The target was the C-terminal domain of a YetF-type protein from Paenibacillus. Its binding site spread across several strands and the neighboring loops, with nonpolar side chains in the middle and polar ones around the rim.

Target sequence: MPAQIKYASLPLPLIMNGKVMDKNLEQISQTRFWLKNQIQFRGLKHFKEINLCTLDHKGRMYIVTGE

Starting design, a helical minibinder of 94 residues: DEEEEEVRELKEENLEYALEVYRIVKKHVRRLVKRNGGDKSILDRYESAIDKKLNDFVKKLESSTSPEDVQEDFSDFMHAMLEIVQDAEEILKQ

Folding the sequences together gives this model.
């Protein structure tokens, strides 16, 4: 994970209630394209399926789906 | 002062995020308990833990005076929420 001048609050929420947290993606120098690929690798298709997605200091992504 | 305003705004933003995460986590844990027999004492234990961590966060936030303090407060809250969810998934989804 890239280091930031002000540390992101890890675990960092990247999706809440199906909405992408764009400011948080910018903190880790990532894009919505990257995020889409990450969830697709885990078998999910759309951000709206995800109630909570976080990224921790080890780069582990944790996902809570709505269903 | 400029830093005081920054801290106040950061507190408001992080509290809003914490409340949203809190609601997501409570709903998810309620669903897991319901799927696993609906034991009220198990549900009460998880909900009490979740509520306590939100209260702890709010109390810490009240005494925080720097952006770094606020970030640490939110990080502690997020760690606690994810630990509770992961514990519930391990115990209740088996």
């Amino acid at each position: 994970m890239p280091a930031q001048i002000k540390y992101a609050s890890l675990p960092l929420p990247l999706i809440m209630n199906g909405k992408v947290m764009d400011k948080n993606l910018e903190q880790i120098s990532q894009t919505r394209f990257w995020l889409k690929n990450q969830i697709q690798f885990r078998g999910l298709k759309h951000f709206k399926e995800i109630n909570l997605c976080t990224l921790d200091h080890k780069g582990r992504m944790y996902i809570v789906t709505g269903e | 002062d400029e830093e005081e305003e920054e801290v106040r705004e950061l507190k408001e933003e992080n509290l809003e995020y914490a409340l949203e995460v809190y609601r997501i986590v409570k709903k998810h844990v309620r669903r897991l308990v319901k799927r696993n027999g609906g034991d009220k004492s198990i549900l009460d234990r998880y909900e009490s833990a979740i509520d306590k961590k939100l209260n702890d966060f709010v109390k810490k936030l009240e005494s925080s005076t720097s952006p770094e303090d606020v970030q640490e407060d939110f990080s502690d809250f997020m760690h606690a929420m994810l630990e509770i969810v992961q514990d519930a998934e391990e115990i209740l989804k088996q």

The binder's first helix lay against target residues including M16, N17, L52 and V64, while its third helix covered S9, P11, P13, T54 and Y62. Every structure and outcome here came from computational prediction rather than measurement. Each step was compared with the parent sequence, the best design up to that point, and mutations were carried forward only if they improved on it.

## Step 1: Position 6

The first mutation was E to D at position 6, in the first helix, where the glutamate had no lasting contact with the target. The resulting complex was predicted to be about as tight as that of the parent sequence. The aspartate made no lasting contact either, though binder R31 now touched target E67. Keeping the same charge outside the interface probably changed little.

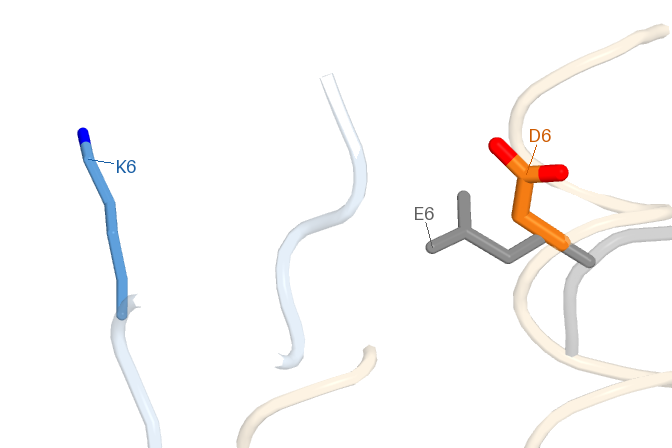
E to D at binder position 6, with the old side chain in gray, the new one in orange and target K6 in blue. The close-ups each come from a single predicted structure, whose polar contacts are dashed; the text follows the consensus of the predictions, so the two can differ.

## Step 2: Position 79

Next came H to A at position 79, in the third helix. The histidine had rested on target P11 and hydrogen-bonded to the backbone of target L10. Following this mutation, predicted binding was enhanced, and the variant became the parent sequence.

Alanine kept the P11 contact without the hydrogen bond, and binder E89 settled against target Y62. A small, helix-friendly residue may have let the helix seat more comfortably over the proline.

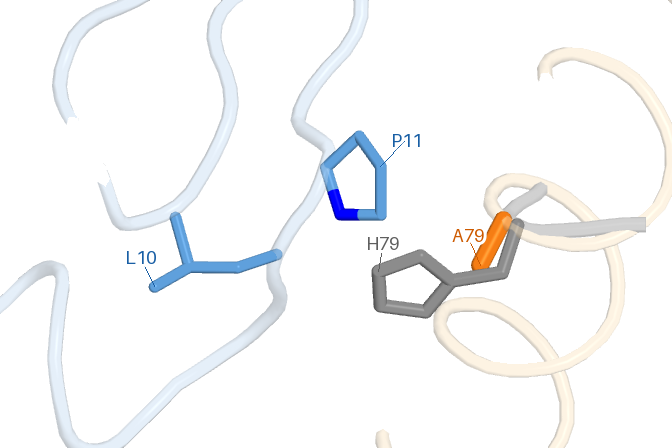
H to A at binder position 79, beside target L10 and P11.

## Step 3: Position 21

V to I at position 21 enlarged a first-helix side chain that leaned on target L52. Relative to the parent sequence, it seemed to leave predicted complex formation unaffected. Isoleucine touched target P13 and M16 instead, apparently trading one nonpolar contact for others of similar worth.

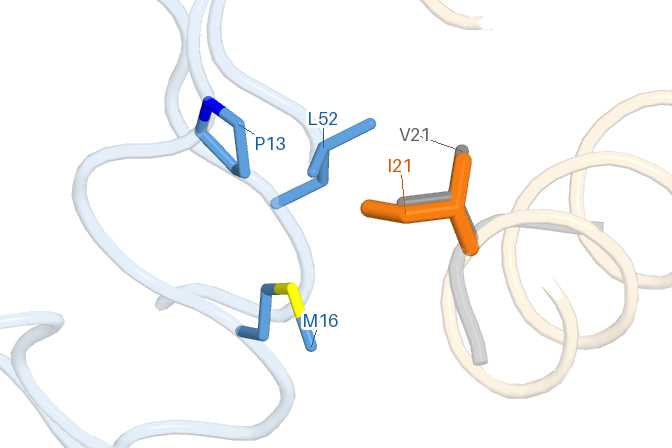
V to I at binder position 21, among target P13, M16 and L52.

## Step 4: Positions 24 and 75

This step paired I to N at position 24 with S to W at position 75. The isoleucine had nestled against target N17, N51 and L52, while the serine touched target S9 and hydrogen-bonded to the L10 backbone. The complex bearing both mutations was predicted to be far looser than with the parent sequence.

The binder could not be placed reliably, so its new contacts were unknown. Asparagine may have removed useful nonpolar packing, or tryptophan may have crowded the target's loop, but neither was tested alone.

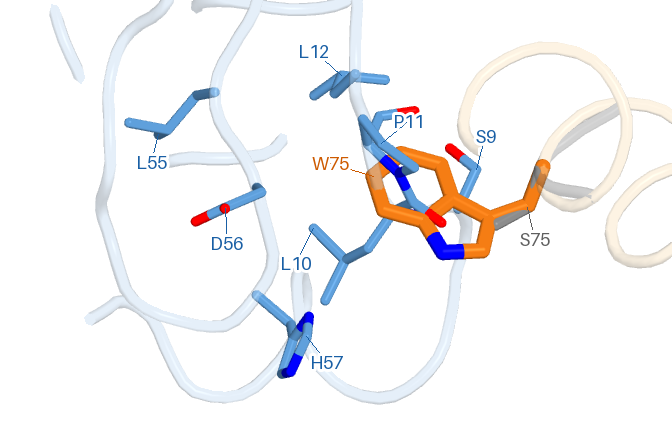
S to W at binder position 75, overlaid on the earlier design's pose, with target S9 to L12 and L55 to H57.

## Step 5: Position 75

S to G at position 75 removed the side chain that met target S9 and the L10 backbone. Afterward, computed binding was essentially unaltered. Glycine only grazed target S9, L10 and P11, while the backbone of binder Q71 gained a hydrogen bond to S9. The serine's own bond appeared dispensable, perhaps because this one compensated.

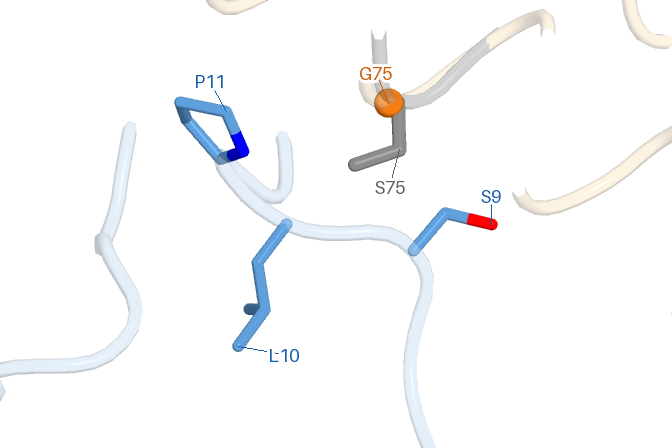
S to G at binder position 75, next to target S9, L10 and P11.

## Step 6: Position 82

L to K at position 82 replaced a third-helix leucine that sat among target P11, T54 and Y62. Compared with the parent sequence, the mutation was predicted to strongly disfavor complex formation. No trustworthy bound arrangement emerged. Lysine probably brought a charge into a largely nonpolar patch, where giving up its surrounding water would be costly.

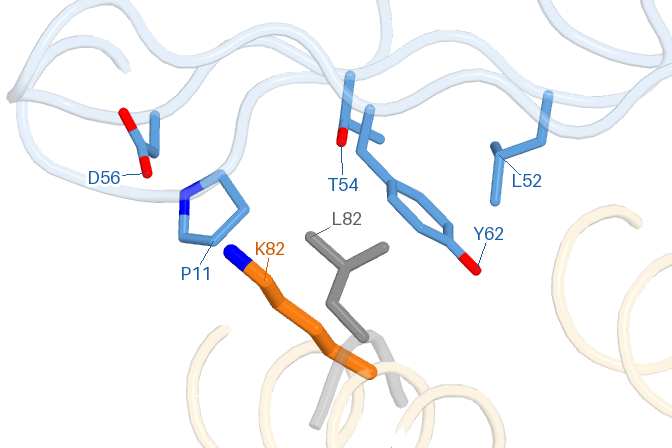
L to K at binder position 82, with target P11, L52, T54, D56 and Y62.

## Step 7: Position 21

V to A at position 21 trimmed the valine that touched target L52. The modelled complex was likely no different in strength from that of the parent sequence. Alanine just brushed target M16, and binder M78 lost its contact with target P11. Together with the isoleucine result, this suggested some freedom in the size of a nonpolar residue here.

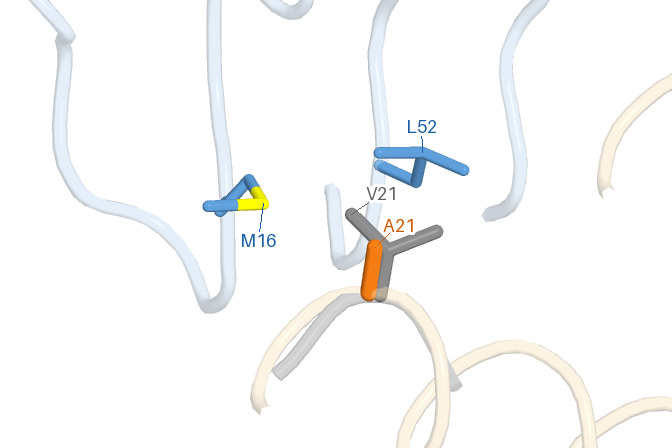
V to A at binder position 21, near target M16 and L52.

## Step 8: Positions 20 and 21

E to M at position 20 came with V to E at position 21. The original glutamate had lain against target M16 and hydrogen-bonded to N17, and the valine had met target L52. Following the two mutations, predicted binding was sharply reduced.

The binder's placement was too uncertain to assign contacts. Position 21 had tolerated larger and smaller nonpolar residues, so a charge facing L52 was a plausible cause. Methionine also could not reproduce the bond to N17, and the two effects could not be separated.

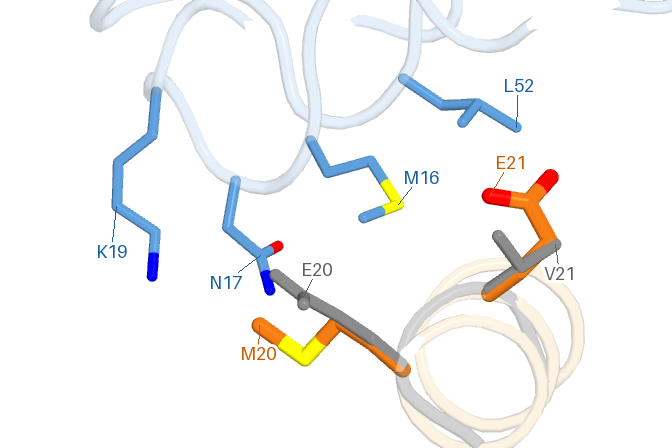
E to M at binder position 20 and V to E at position 21, overlaid on the earlier design's pose, with target M16, N17, K19 and L52.

## Step 9: Position 31

R to K at position 31 changed a first-helix arginine that hydrogen-bonded to the backbone of target T65 and G66. Relative to the parent sequence, modelled complex formation seemed unaffected. Lysine lost those bonds and only skimmed target E67. Bonds to the end of a chain, often mobile and exposed to water, may have been worth little.

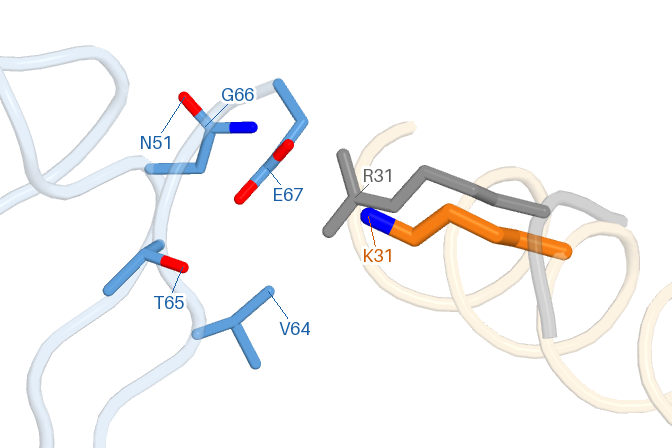
R to K at binder position 31, with target N51 and V64 to E67.

## Step 10: Position 28

H to L at position 28 replaced the first-helix histidine resting on target V64. The complex with this mutation was expected to be much looser than with the parent sequence. Leucine still rested on V64, so the contacts did not explain the drop. Histidine's flat shape or polar nitrogens may have mattered.

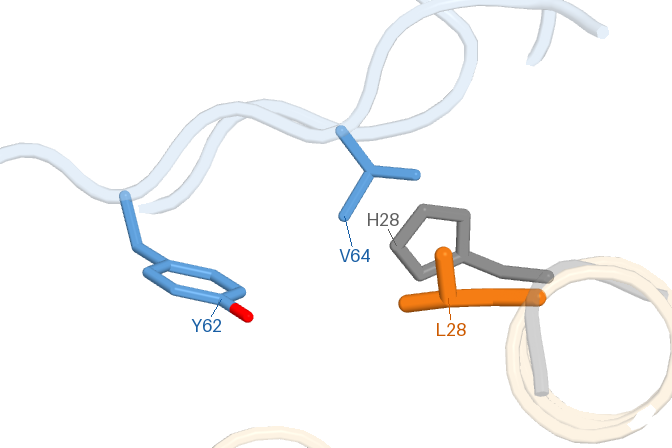
H to L at binder position 28, beside target Y62 and V64.

## Step 11: Position 86

Q to R at position 86 altered a third-helix glutamine that lay against target Y62. With this mutation, predicted binding was reduced.

Arginine left the tyrosine and formed a salt bridge with target D56, but also came close to the positively charged target R60. Binder R31 gained a salt bridge with target E67 as well. Repulsion and the lost tyrosine contact may have outweighed the new charge pairs.

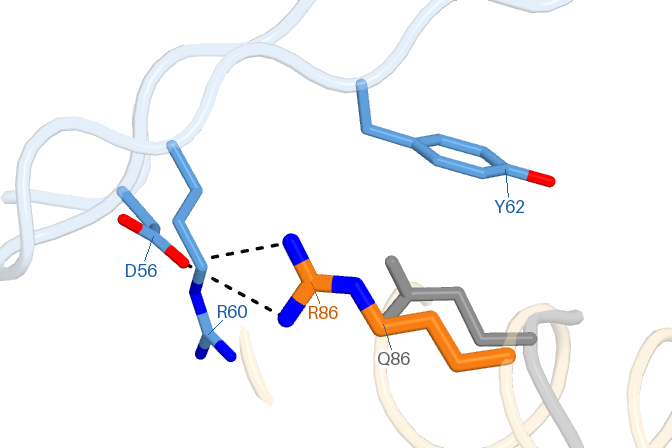
Q to R at binder position 86, with target D56, R60 and Y62.

## Step 12: Positions 20 and 89

E to D at position 20 was combined with E to I at position 89. Binder E20 had touched target M16 and hydrogen-bonded to N17, while binder E89 both leaned on and hydrogen-bonded to target Y62. Against the parent sequence, the pair seemed to disfavor complex formation in the prediction.

The shorter aspartate kept M16 but lost the bond to N17, and isoleucine scarcely reached Y62. Binder I24 and Q86 also slipped off target N17 and Y62, respectively, although binder H28 gained a hydrogen bond to Y62. Losing either glutamate's bond could have contributed.

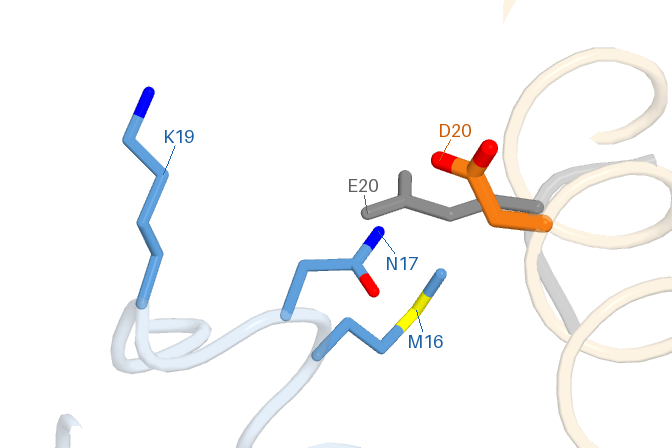
E to D at binder position 20, near target M16, N17 and K19.

## Step 13: Position 74

F to M at position 74 swapped out a third-helix ring that pressed on target P13. The resulting complex was predicted to be far looser than that of the parent sequence.

Methionine touched target S9 instead. Binder Y17, A79 and E89 lost their packing against target M16, P11 and Y62, respectively, while binder Q71 gained a hydrogen bond to the backbone of target Y7. Aromatic rings stack well on proline, and this one may have helped position both helices.

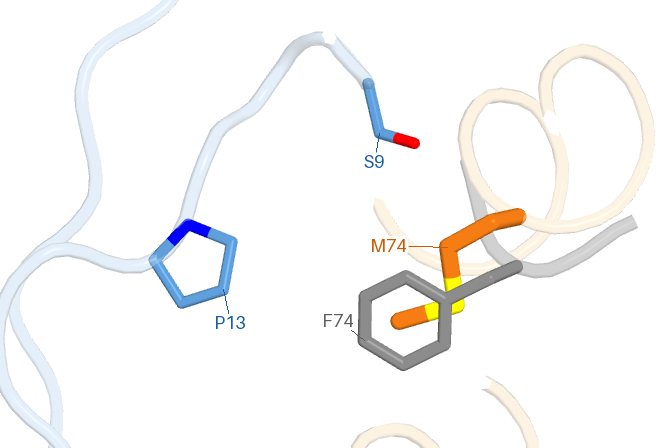
F to M at binder position 74, with target S9 and P13.

## Step 14: Positions 14 and 85

N to Y at position 14 arrived together with V to A at position 85. The asparagine, in the first helix, had no persistent target contact, and the valine, in the third, touched target Y62. Following these mutations, computed binding was enhanced, and both entered the parent sequence.

The new tyrosine had no persistent contact either, and alanine still touched Y62, so the contacts offered no clear explanation. Alanine might have steadied the helix or given the target's ring more room, but neither mutation could be credited alone.

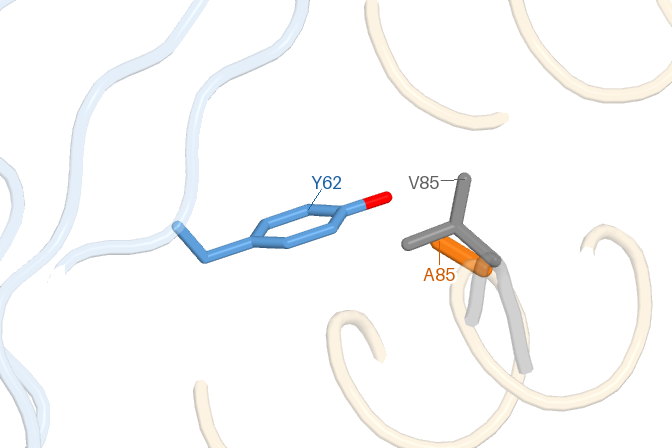
V to A at binder position 85, beside target Y62.

## Step 15: Position 17

Y to Q at position 17 replaced a first-helix tyrosine lying across target M16 and M21. Relative to the parent sequence, this mutation was predicted to favor complex formation, and it was carried forward.

Glutamine kept both methionine contacts and added a hydrogen bond to target N24. Binder Y14 now hydrogen-bonded to target Q27, and binder V21 and I24 reached target P13 and M16, respectively, though binder R31 lost its bond to the target G66 backbone. The slimmer, polar side chain probably suited this boundary between nonpolar patch and polar rim.

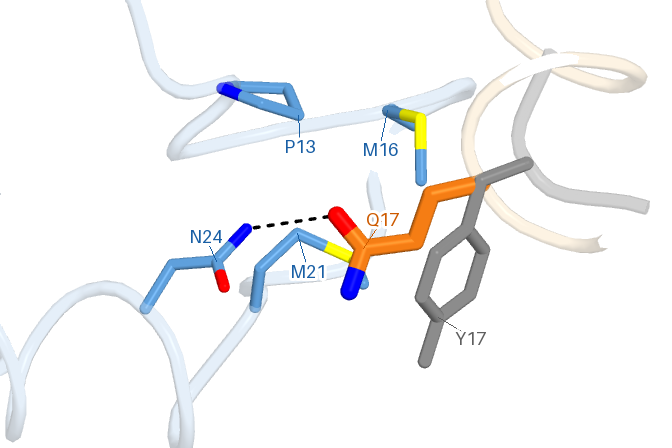
Y to Q at binder position 17, with target P13, M16, M21 and N24.

## Step 16: Position 78

M to I at position 78 changed a third-helix methionine that covered target P11 and P13. The modelled complex was likely neither tighter nor looser than with the parent sequence. Isoleucine covered the same prolines, suggesting that either nonpolar side chain served. Added contacts from binder V21 to target M16 and L52, and from binder S75 to target P11, brought no evident benefit.

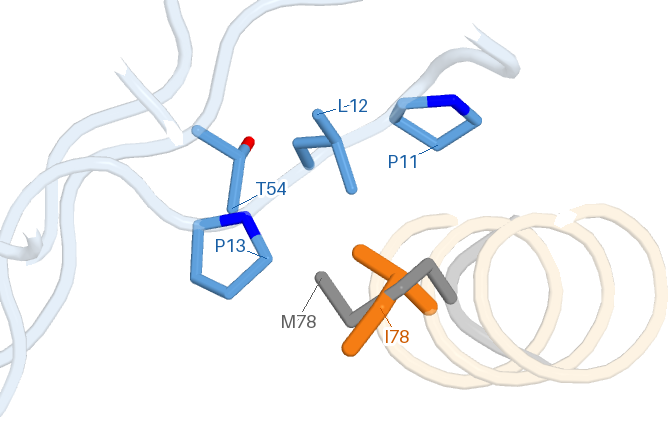
M to I at binder position 78, with target P11, L12, P13 and T54.

## Step 17: Positions 50 and 64

I to L at position 50, in the second helix, accompanied S to A at position 64, in a loop. Neither original residue consistently touched the target. After both mutations, predicted binding was essentially unaltered. The replacements also stayed off the interface, which probably explained the result.

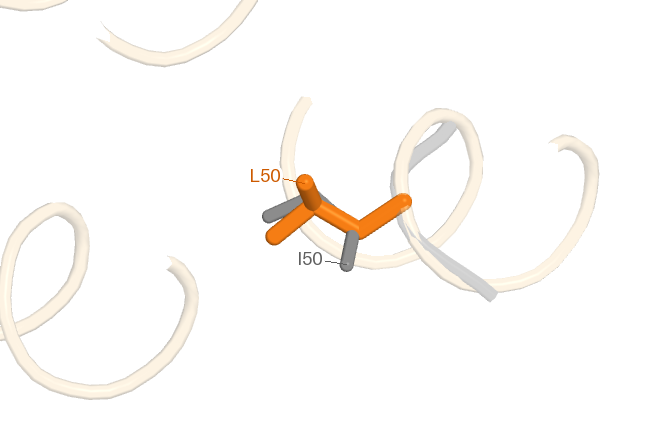
I to L at binder position 50, with no target residue near enough to draw.

## Step 18: Position 71

Q to R at position 71 replaced a third-helix glutamine that only brushed target S9 and Q27. Compared with the parent sequence, it seemed to leave computed complex formation unaffected. Arginine made just a glancing contact with S9, and its charge apparently found no partner.

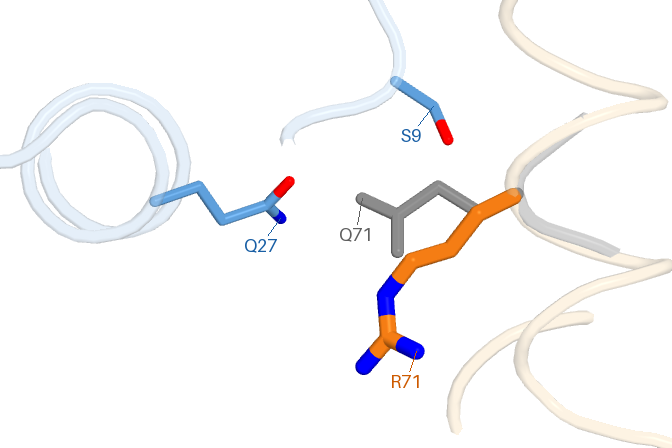
Q to R at binder position 71, near target S9 and Q27.

## What this target wanted from a binder

The best design was the one from step 15, which was predicted to bind far better than the starting design. It carried H to A at position 79, N to Y at position 14, V to A at position 85 and Y to Q at position 17.

Final sequence: DEEEEEVRELKEEYLEQALEVYRIVKKHVRRLVKRNGGDKSILDRYESAIDKKLNDFVKKLESSTSPEDVQEDFSDFMAAMLEIAQDAEEILKQ

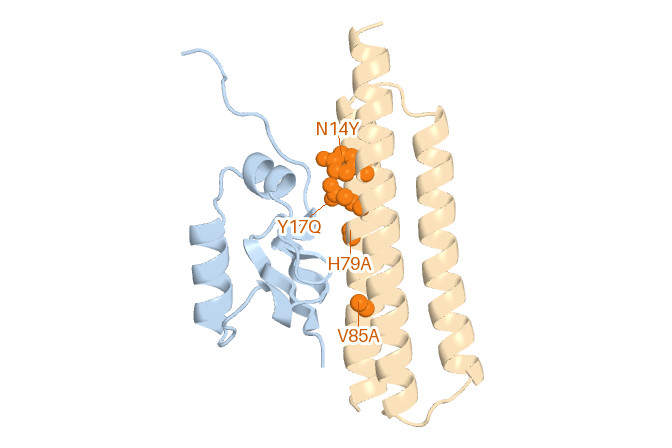
The whole final complex, with the target in pale blue, the binder in pale orange and side chains that differ from the start as orange spheres.

The predictions favored a nonpolar center, with binder F74 on target P13 and binder L82 among target P11, T54 and Y62. They strongly preferred histidine to leucine at binder position 28. Binder I24 probably belonged to this core too, though it was never changed alone. There was more latitude at binder position 21, which accepted A, V or I, and at 78, which accepted M or I. Alanine was favored at 79, and also at 85 when introduced alongside Y14.

Around that center, the predictions favored polar side chains long enough to both pack and hydrogen-bond: binder Q17 reaching target N24 and, on evidence from paired mutations only, binder E20 and E89 reaching target N17 and Y62. They disfavored lysine at binder position 82, methionine in place of the ring at 74, and arginine at 86 near target R60. A charge at binder position 21, a polar residue at 24 and a bulky one at 75 also looked risky, although each was tried only with a second mutation.